# Design review: a minibinder for a Planctomycetota peptidylprolyl isomerase

A tyrosine on a β-strand marks this site on a Planctomycetota peptidylprolyl isomerase, among phenylalanines, histidines and loops bearing aspartates and arginines. All structures and outcomes here are computed predictions, not laboratory measurements.

Target sequence: MTTKSRPWRFIAASCCILAAGCSGLQNGVYREGLVSDSGEPGYITVQHCLIAFAGSDVNTATRTQEEAEKLATELFERAKAGEDFDQIVRDHTDDSPPGIYKMANFGFESDMSSRIPTNRVFPRDGMVGAFGDVGFKLAVGEYGLAPFHPEKSGFGWHIIKRLK

Starting binder, 85 residues: MDEKELEEYHSHFPPMRSSGIKREAKELAKQFENLSKEEKEKIYEKTKKILERLEEEEKKEGKVSSRAELFMEFLRVLLEELEKR

Each step changes residues of the binder, beginning from the best design so far, the current lead.

## Step 1: P14E/G20E

Binder Pro14 rests against target Tyr101, Phe122 and Met127, while Gly20 grazes target Gly126. Introduced into this binder, P14E/G20E is a predicted setback for binding. No reliable pose emerges, though a carboxylate may be poorly suited to proline's largely nonpolar surroundings.

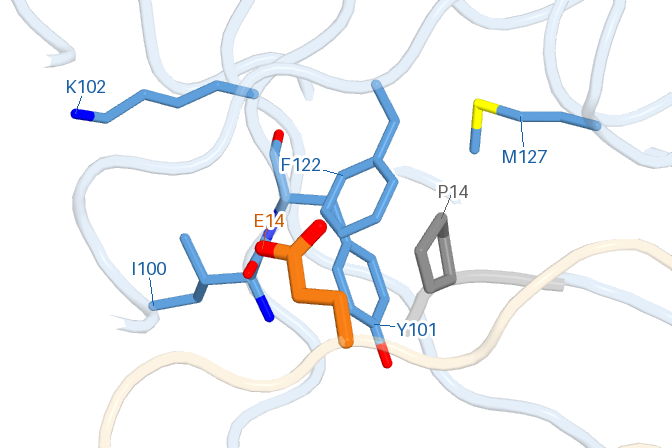
P14E overlaid on the earlier pose, with the old side chain gray, the new one orange, and target residues including Tyr101, Phe122 and Met127 blue. In every panel, a dashed line is a polar contact in that particular model; the text goes by what most predictions agree on, which may be fewer bonds.

## Step 2: H12Y/R17L

Binder His12 touches target Pro117, and Arg17 lies along target Gly126 and Met127. After H12Y/R17L, the binder is expected to hold on about as tightly as the current lead, which stays. Tyr12 adds target Thr118 and Leu17 adds target Val128. A backbone hydrogen bond to Gly126 survives, which may explain why arginine is dispensable.

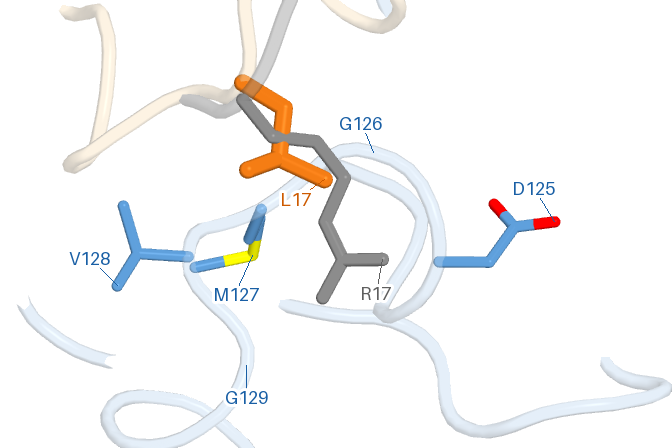
R17L beside target Gly126, Met127 and Val128.

## Step 3: M16T/R17I

Binder Met16 contacts target Phe122 and Gly126, next to Arg17's backbone bond. Predicted engagement of the target by this variant wanes, and its placement is uncertain. Adjacent β-branched residues may distort the loop, or threonine may be too short to cover Phe122.

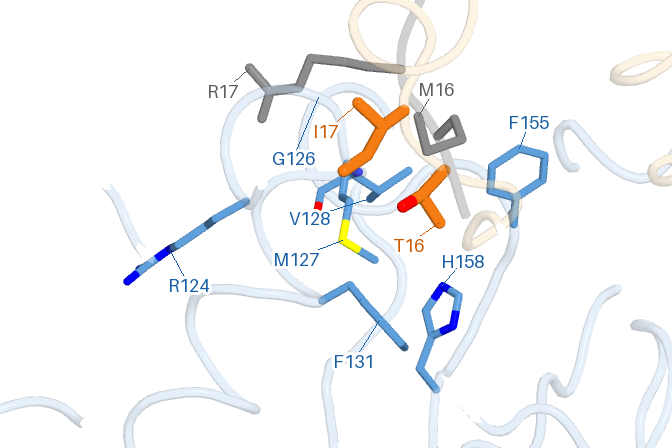
M16T/R17I overlaid on the earlier pose, near target Gly126, Met127 and Val128.

## Step 4: Q31S/K63R

Binder Gln31 hydrogen-bonds to the backbone of target Ser113, and Lys63 brushes target Asn59. The pair is modelled as neutral for binding and is not kept. Ser31 only skims the target and Arg63 finds no lasting partner, suggesting that the original contacts contribute little.

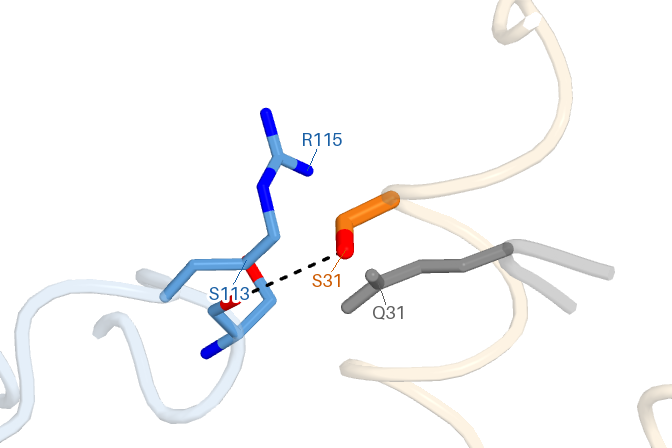
Q31S beside target Ser113 and Arg115.

## Step 5: Q31L/F32V

Binder Gln31, against target Ser113, now changes along with Phe32, which just reaches target Arg115. Afterward, the binder is predicted to hold on more loosely than the current lead. There is no dependable pose to inspect. Since serine is tolerated at 31, leucine there or the missing ring at 32 seems a likelier cause than the lost hydrogen bond.

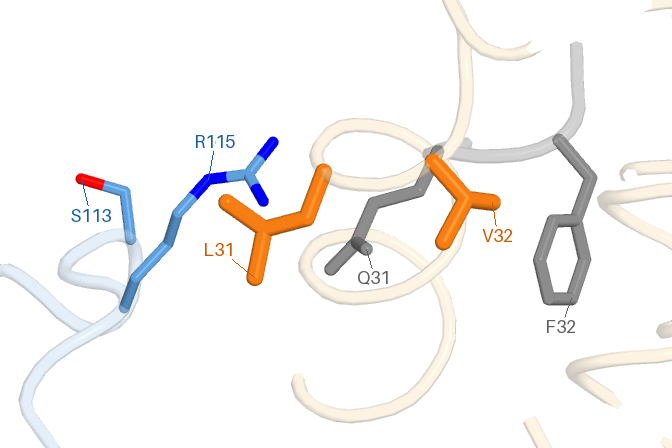
Q31L/F32V beside target Ser113 and Arg115.

## Step 6: Y9V/S65H

Binder Tyr9 leans on target Arg120 and bonds to the target's Met112 backbone, while Ser65 grazes target Asn59 and Thr60. Computed engagement weakens, leaving no trustworthy pose. Valine's short reach and low helix propensity may be responsible, but His65 cannot be excluded.

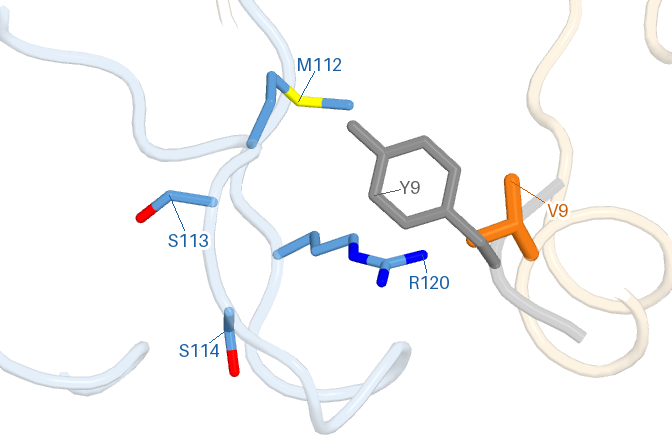
Y9V near target Met112, Ser113 and Arg120.

## Step 7: Y9L/R67E

Binder Tyr9 changes again, this time with Arg67, which forms a salt bridge to target Asp95 and a hydrogen bond to target Ser96. The predicted effect on binding is neutral, so the current lead stands. Leu9 still meets target Arg120, and Glu67 bonds to Ser96 despite Asp95's like charge. The pose shifts, perhaps offsetting the lost bridge.

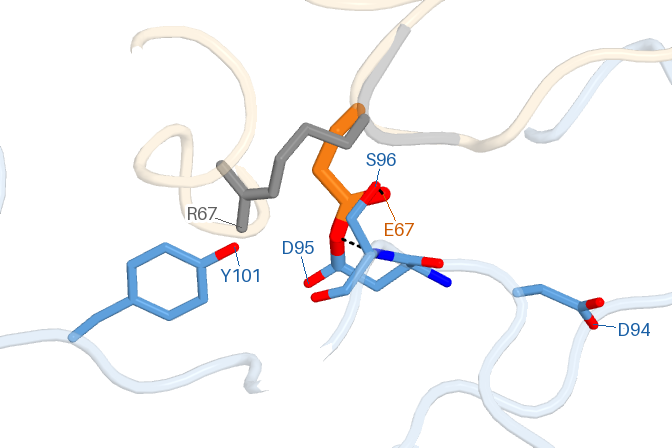
R67E near target Asp95 and Ser96, with the old binder overlaid on the new pose.

## Step 8: P14K/P15V

Binder Pro14 lies against target Tyr101, Phe122 and Met127, and Pro15 sits among target His48, Val128, Phe131, Phe155 and His158. After P14K/P15V, the binder is predicted to hold on far more tightly, and it becomes the current lead.

Lys14 stretches along target Leu50, Val58, Asp95 and Phe155 and hydrogen-bonds to the target's Asp94 backbone. Val15 contacts target His48, Tyr101, Met127 and Phe131, retaining a backbone bond to Val128. Removing the prolines plausibly frees the loop to fit both surfaces, although neither change is tested alone.

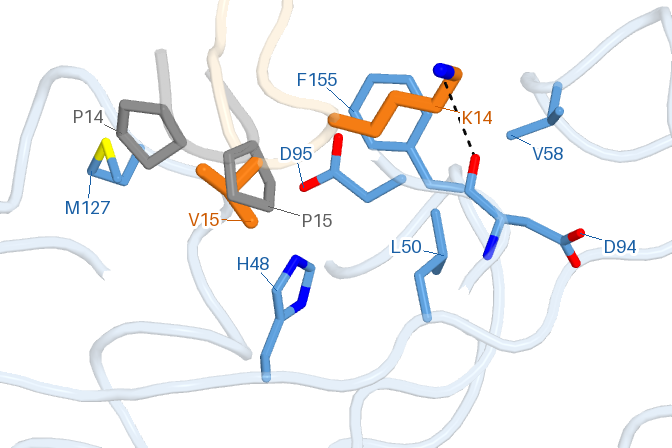
P14K/P15V among target His48, Leu50, Asp95, Met127 and Phe155.

## Step 9: F13L/L28K

Binder Phe13 now nestles against target Tyr101, Pro117 and Phe122, while Leu28 lightly touches target Arg115. Modelled engagement falls sharply, with no credible placement. Leucine may fit the ring cluster poorly, or Lys28 may repel Arg115.

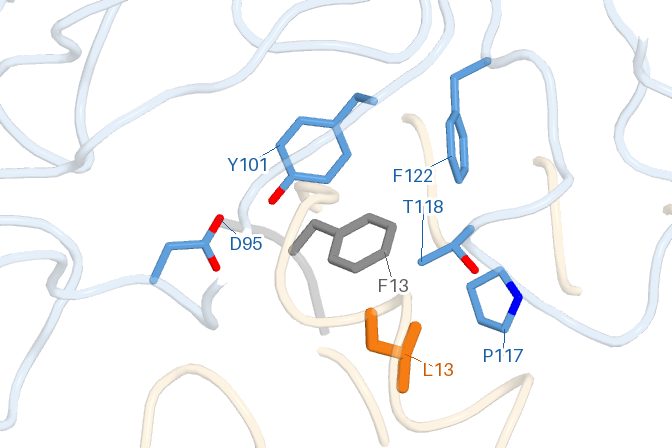
F13L overlaid on the earlier pose, near target Tyr101, Pro117 and Phe122.

## Step 10: H12N/M16F

Binder His12 grazes target Asp95, and Met16 rests on target Phe122. Together these changes are a large predicted setback, and the pose is unresolved. Both variants that replace Met16 fare worse, hinting that its flexible chain matters, though each carries another change.

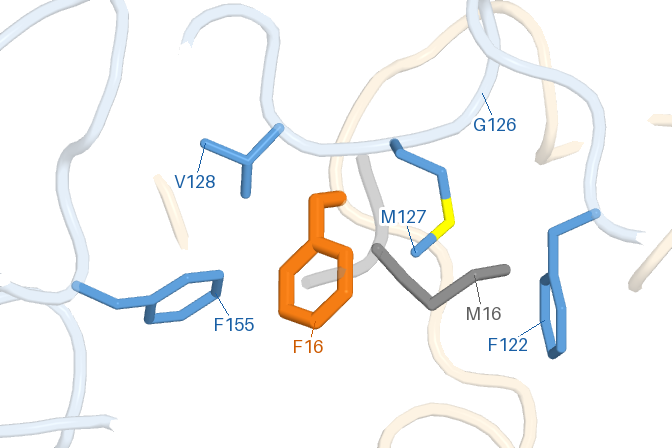
M16F near target Phe122, Gly126 and Met127.

## Step 11: R17E/E24L

Binder Arg17 follows target Gly126 and Met127, while Glu24 forms a salt bridge with target Arg120. After R17E/E24L, the binder is expected to grip more tightly than the current lead, and both changes carry forward.

Glu17 preserves the backbone bond to Gly126, Leu24 settles on target Met112 and Ser113, and binder Glu5 gains a salt bridge to target Arg115. Nonpolar cover for Met112 may be worth more than Glu24's former ion pair.

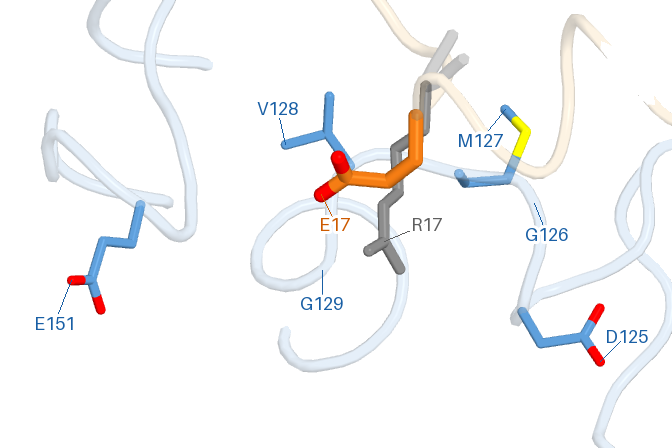
R17E beside target Gly126, Met127, Val128 and Gly129.

## Step 12: K14V/S66E

Binder Lys14 spans target Leu50, Val58, Asp95 and Phe155, and Ser66 hydrogen-bonds to target Asp57. Predicted engagement persists essentially unchanged, and the current lead stays. Val14 still touches Leu50, Asp95 and Phe155, while Glu66 merely brushes target Ser56. Packing therefore seems more important than charge at position 14.

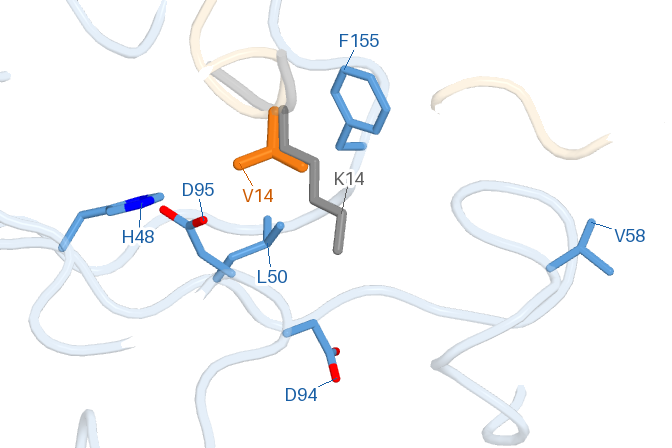
K14V among target Leu50, Val58, Asp95 and Phe155.

## Step 13: E27L/S66D

Binder Glu27 touches target Met112 near the like-charged target Asp111, and Ser66 bonds to target Asp57. In this binder, E27L/S66D is a major computed setback for binding. The pose moves, with Leu27 against target Met112 and Pro123 and Asp66 scarcely reaching Asp57. Leucine's branched bulk may displace the helix, or the short aspartate may be repelled by Asp57.

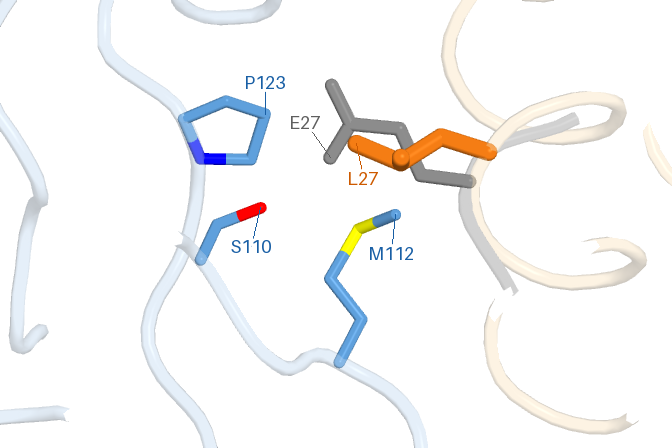
E27L near target Ser110, Met112 and Pro123, with the old binder overlaid on the new pose.

## Step 14: Y9Q/R23H

Binder Tyr9 engages target Ser113, Ser114 and Arg120. Arg23 crosses target Met112 and Pro123, bonding to target Ser110 and pairing with target Asp125. After Y9Q/R23H, the modelled hold is far looser than the current lead's.

In a shifted pose, Gln9 bonds to target Arg120 and the Arg115 backbone, while His23 retains only Met112. Histidine probably lacks the reach and charge to pair with Asp125, and losing tyrosine's packing may add to the cost.

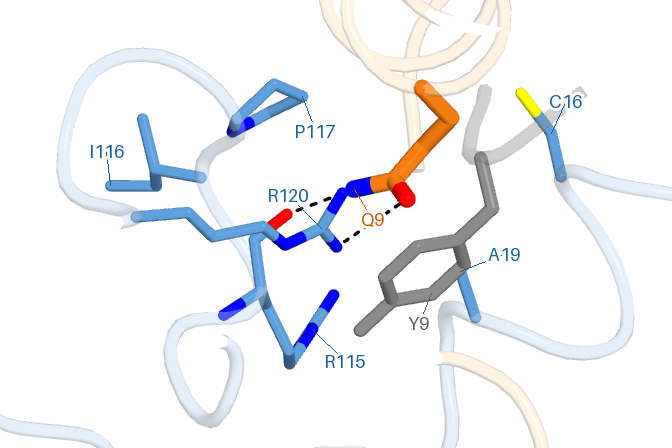
Y9Q near target Arg115, Pro117 and Arg120, with the old binder overlaid on the new pose.

## Step 15: S19K/E27A

Binder Ser19 hardly reaches target Asp125, and Glu27 remains beside target Asp111 and Met112. Predicted engagement intensifies, making this variant the current lead. Lys19 forms a salt bridge with Asp125, while Ala27 keeps the Met112 contact without placing a negative charge near Asp111. Better charge matching at either position could explain the gain.

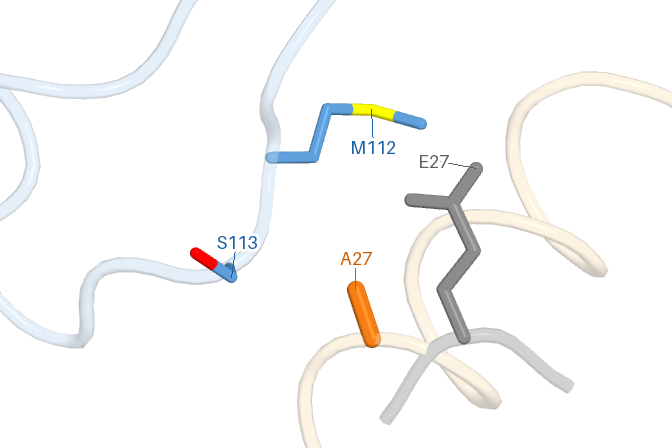
E27A beside target Met112 and Ser113.

## Step 16: K46I/S66K

Binder Lys46 has no persistent target contact, whereas Ser66 bonds to target Asp57 through both backbone and side chain. K46I/S66K is a predicted setback for binding. Ile46 stays off the interface, and Lys66 touches Asp57 without a salt bridge. Because Glu66 is tolerated in step 12, lost hydrogen bonding alone does not explain this result.

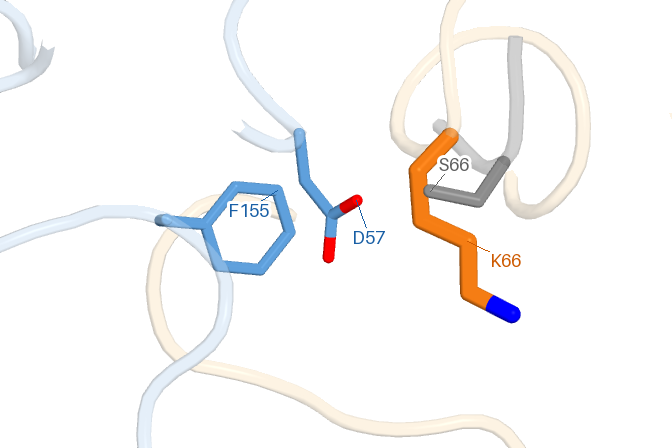
S66K near target Asp57 and Phe155.

## Step 17: S11K/H12P

Binder Ser11 skims target Asp95, Ser96 and Tyr101. His12 now bonds to target Tyr101 and Arg120 and lies against target Phe122. After S11K/H12P, the binder is predicted to hold on much more loosely than the current lead.

Lys11 only grazes Ser96. Pro12 keeps the aromatic contacts but not the hydrogen bonds, and binder Glu5 and Glu8 lose their bridges to target Arg115 and Arg120. Proline probably disturbs the first helix.

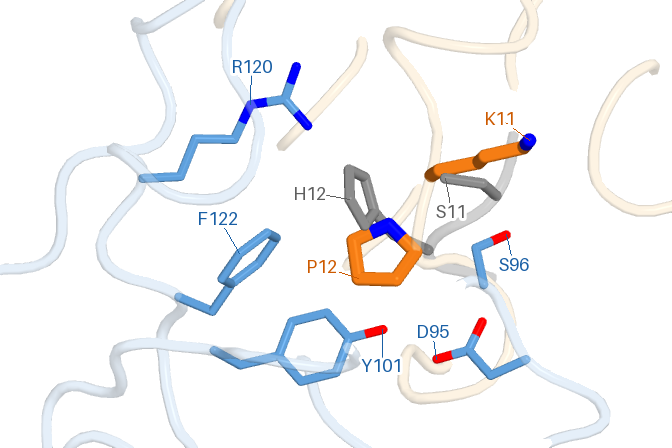
S11K/H12P near target Ser96, Tyr101, Arg120 and Phe122.

## The resulting design and what the target wants

The best design overall carries P14K/P15V/R17E/S19K/E24L/E27A. It is predicted to bind far better than the starting binder, with a confidently modelled interface.

Final sequence: MDEKELEEYHSHFKVMESKGIKRLAKALAKQFENLSKEEKEKIYEKTKKILERLEEEEKKEGKVSSRAELFMEFLRVLLEELEKR

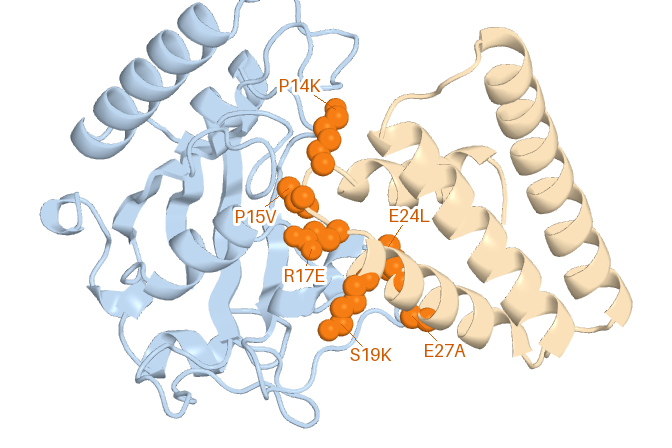
The final complex, with the target pale blue, the binder pale orange, and side chains that differ from the start as orange spheres.

The predictions favor a central binder loop without the proline pair: lysine or valine at 14 against target Leu50 and Phe155, valine at 15 in the aromatic pocket, and methionine at 16 on target Phe122. Backbone bonds from positions 15 and 17 to target Val128 and Gly126 secure this loop.

Around it, they favor binder His12 bonding to target Tyr101, a retained Phe13, and tyrosine at 9 against target Arg120, with leucine also tolerated. Binder Glu5 and Glu8 complement the target's arginines, Lys19 and Arg23 pair with target Asp125, and Leu24 and Ala27 cover target Met112. Serine at 66 suits target Asp57 but appears replaceable.

The predictions disfavor variants with proline at 12, glutamate at 14, valine or glutamine at 9, or replacements for Phe13, Met16 or Arg23, as well as E27L/S66D, Q31L/F32V and K46I/S66K. Every step pairs changes, so each single-position preference remains an inference.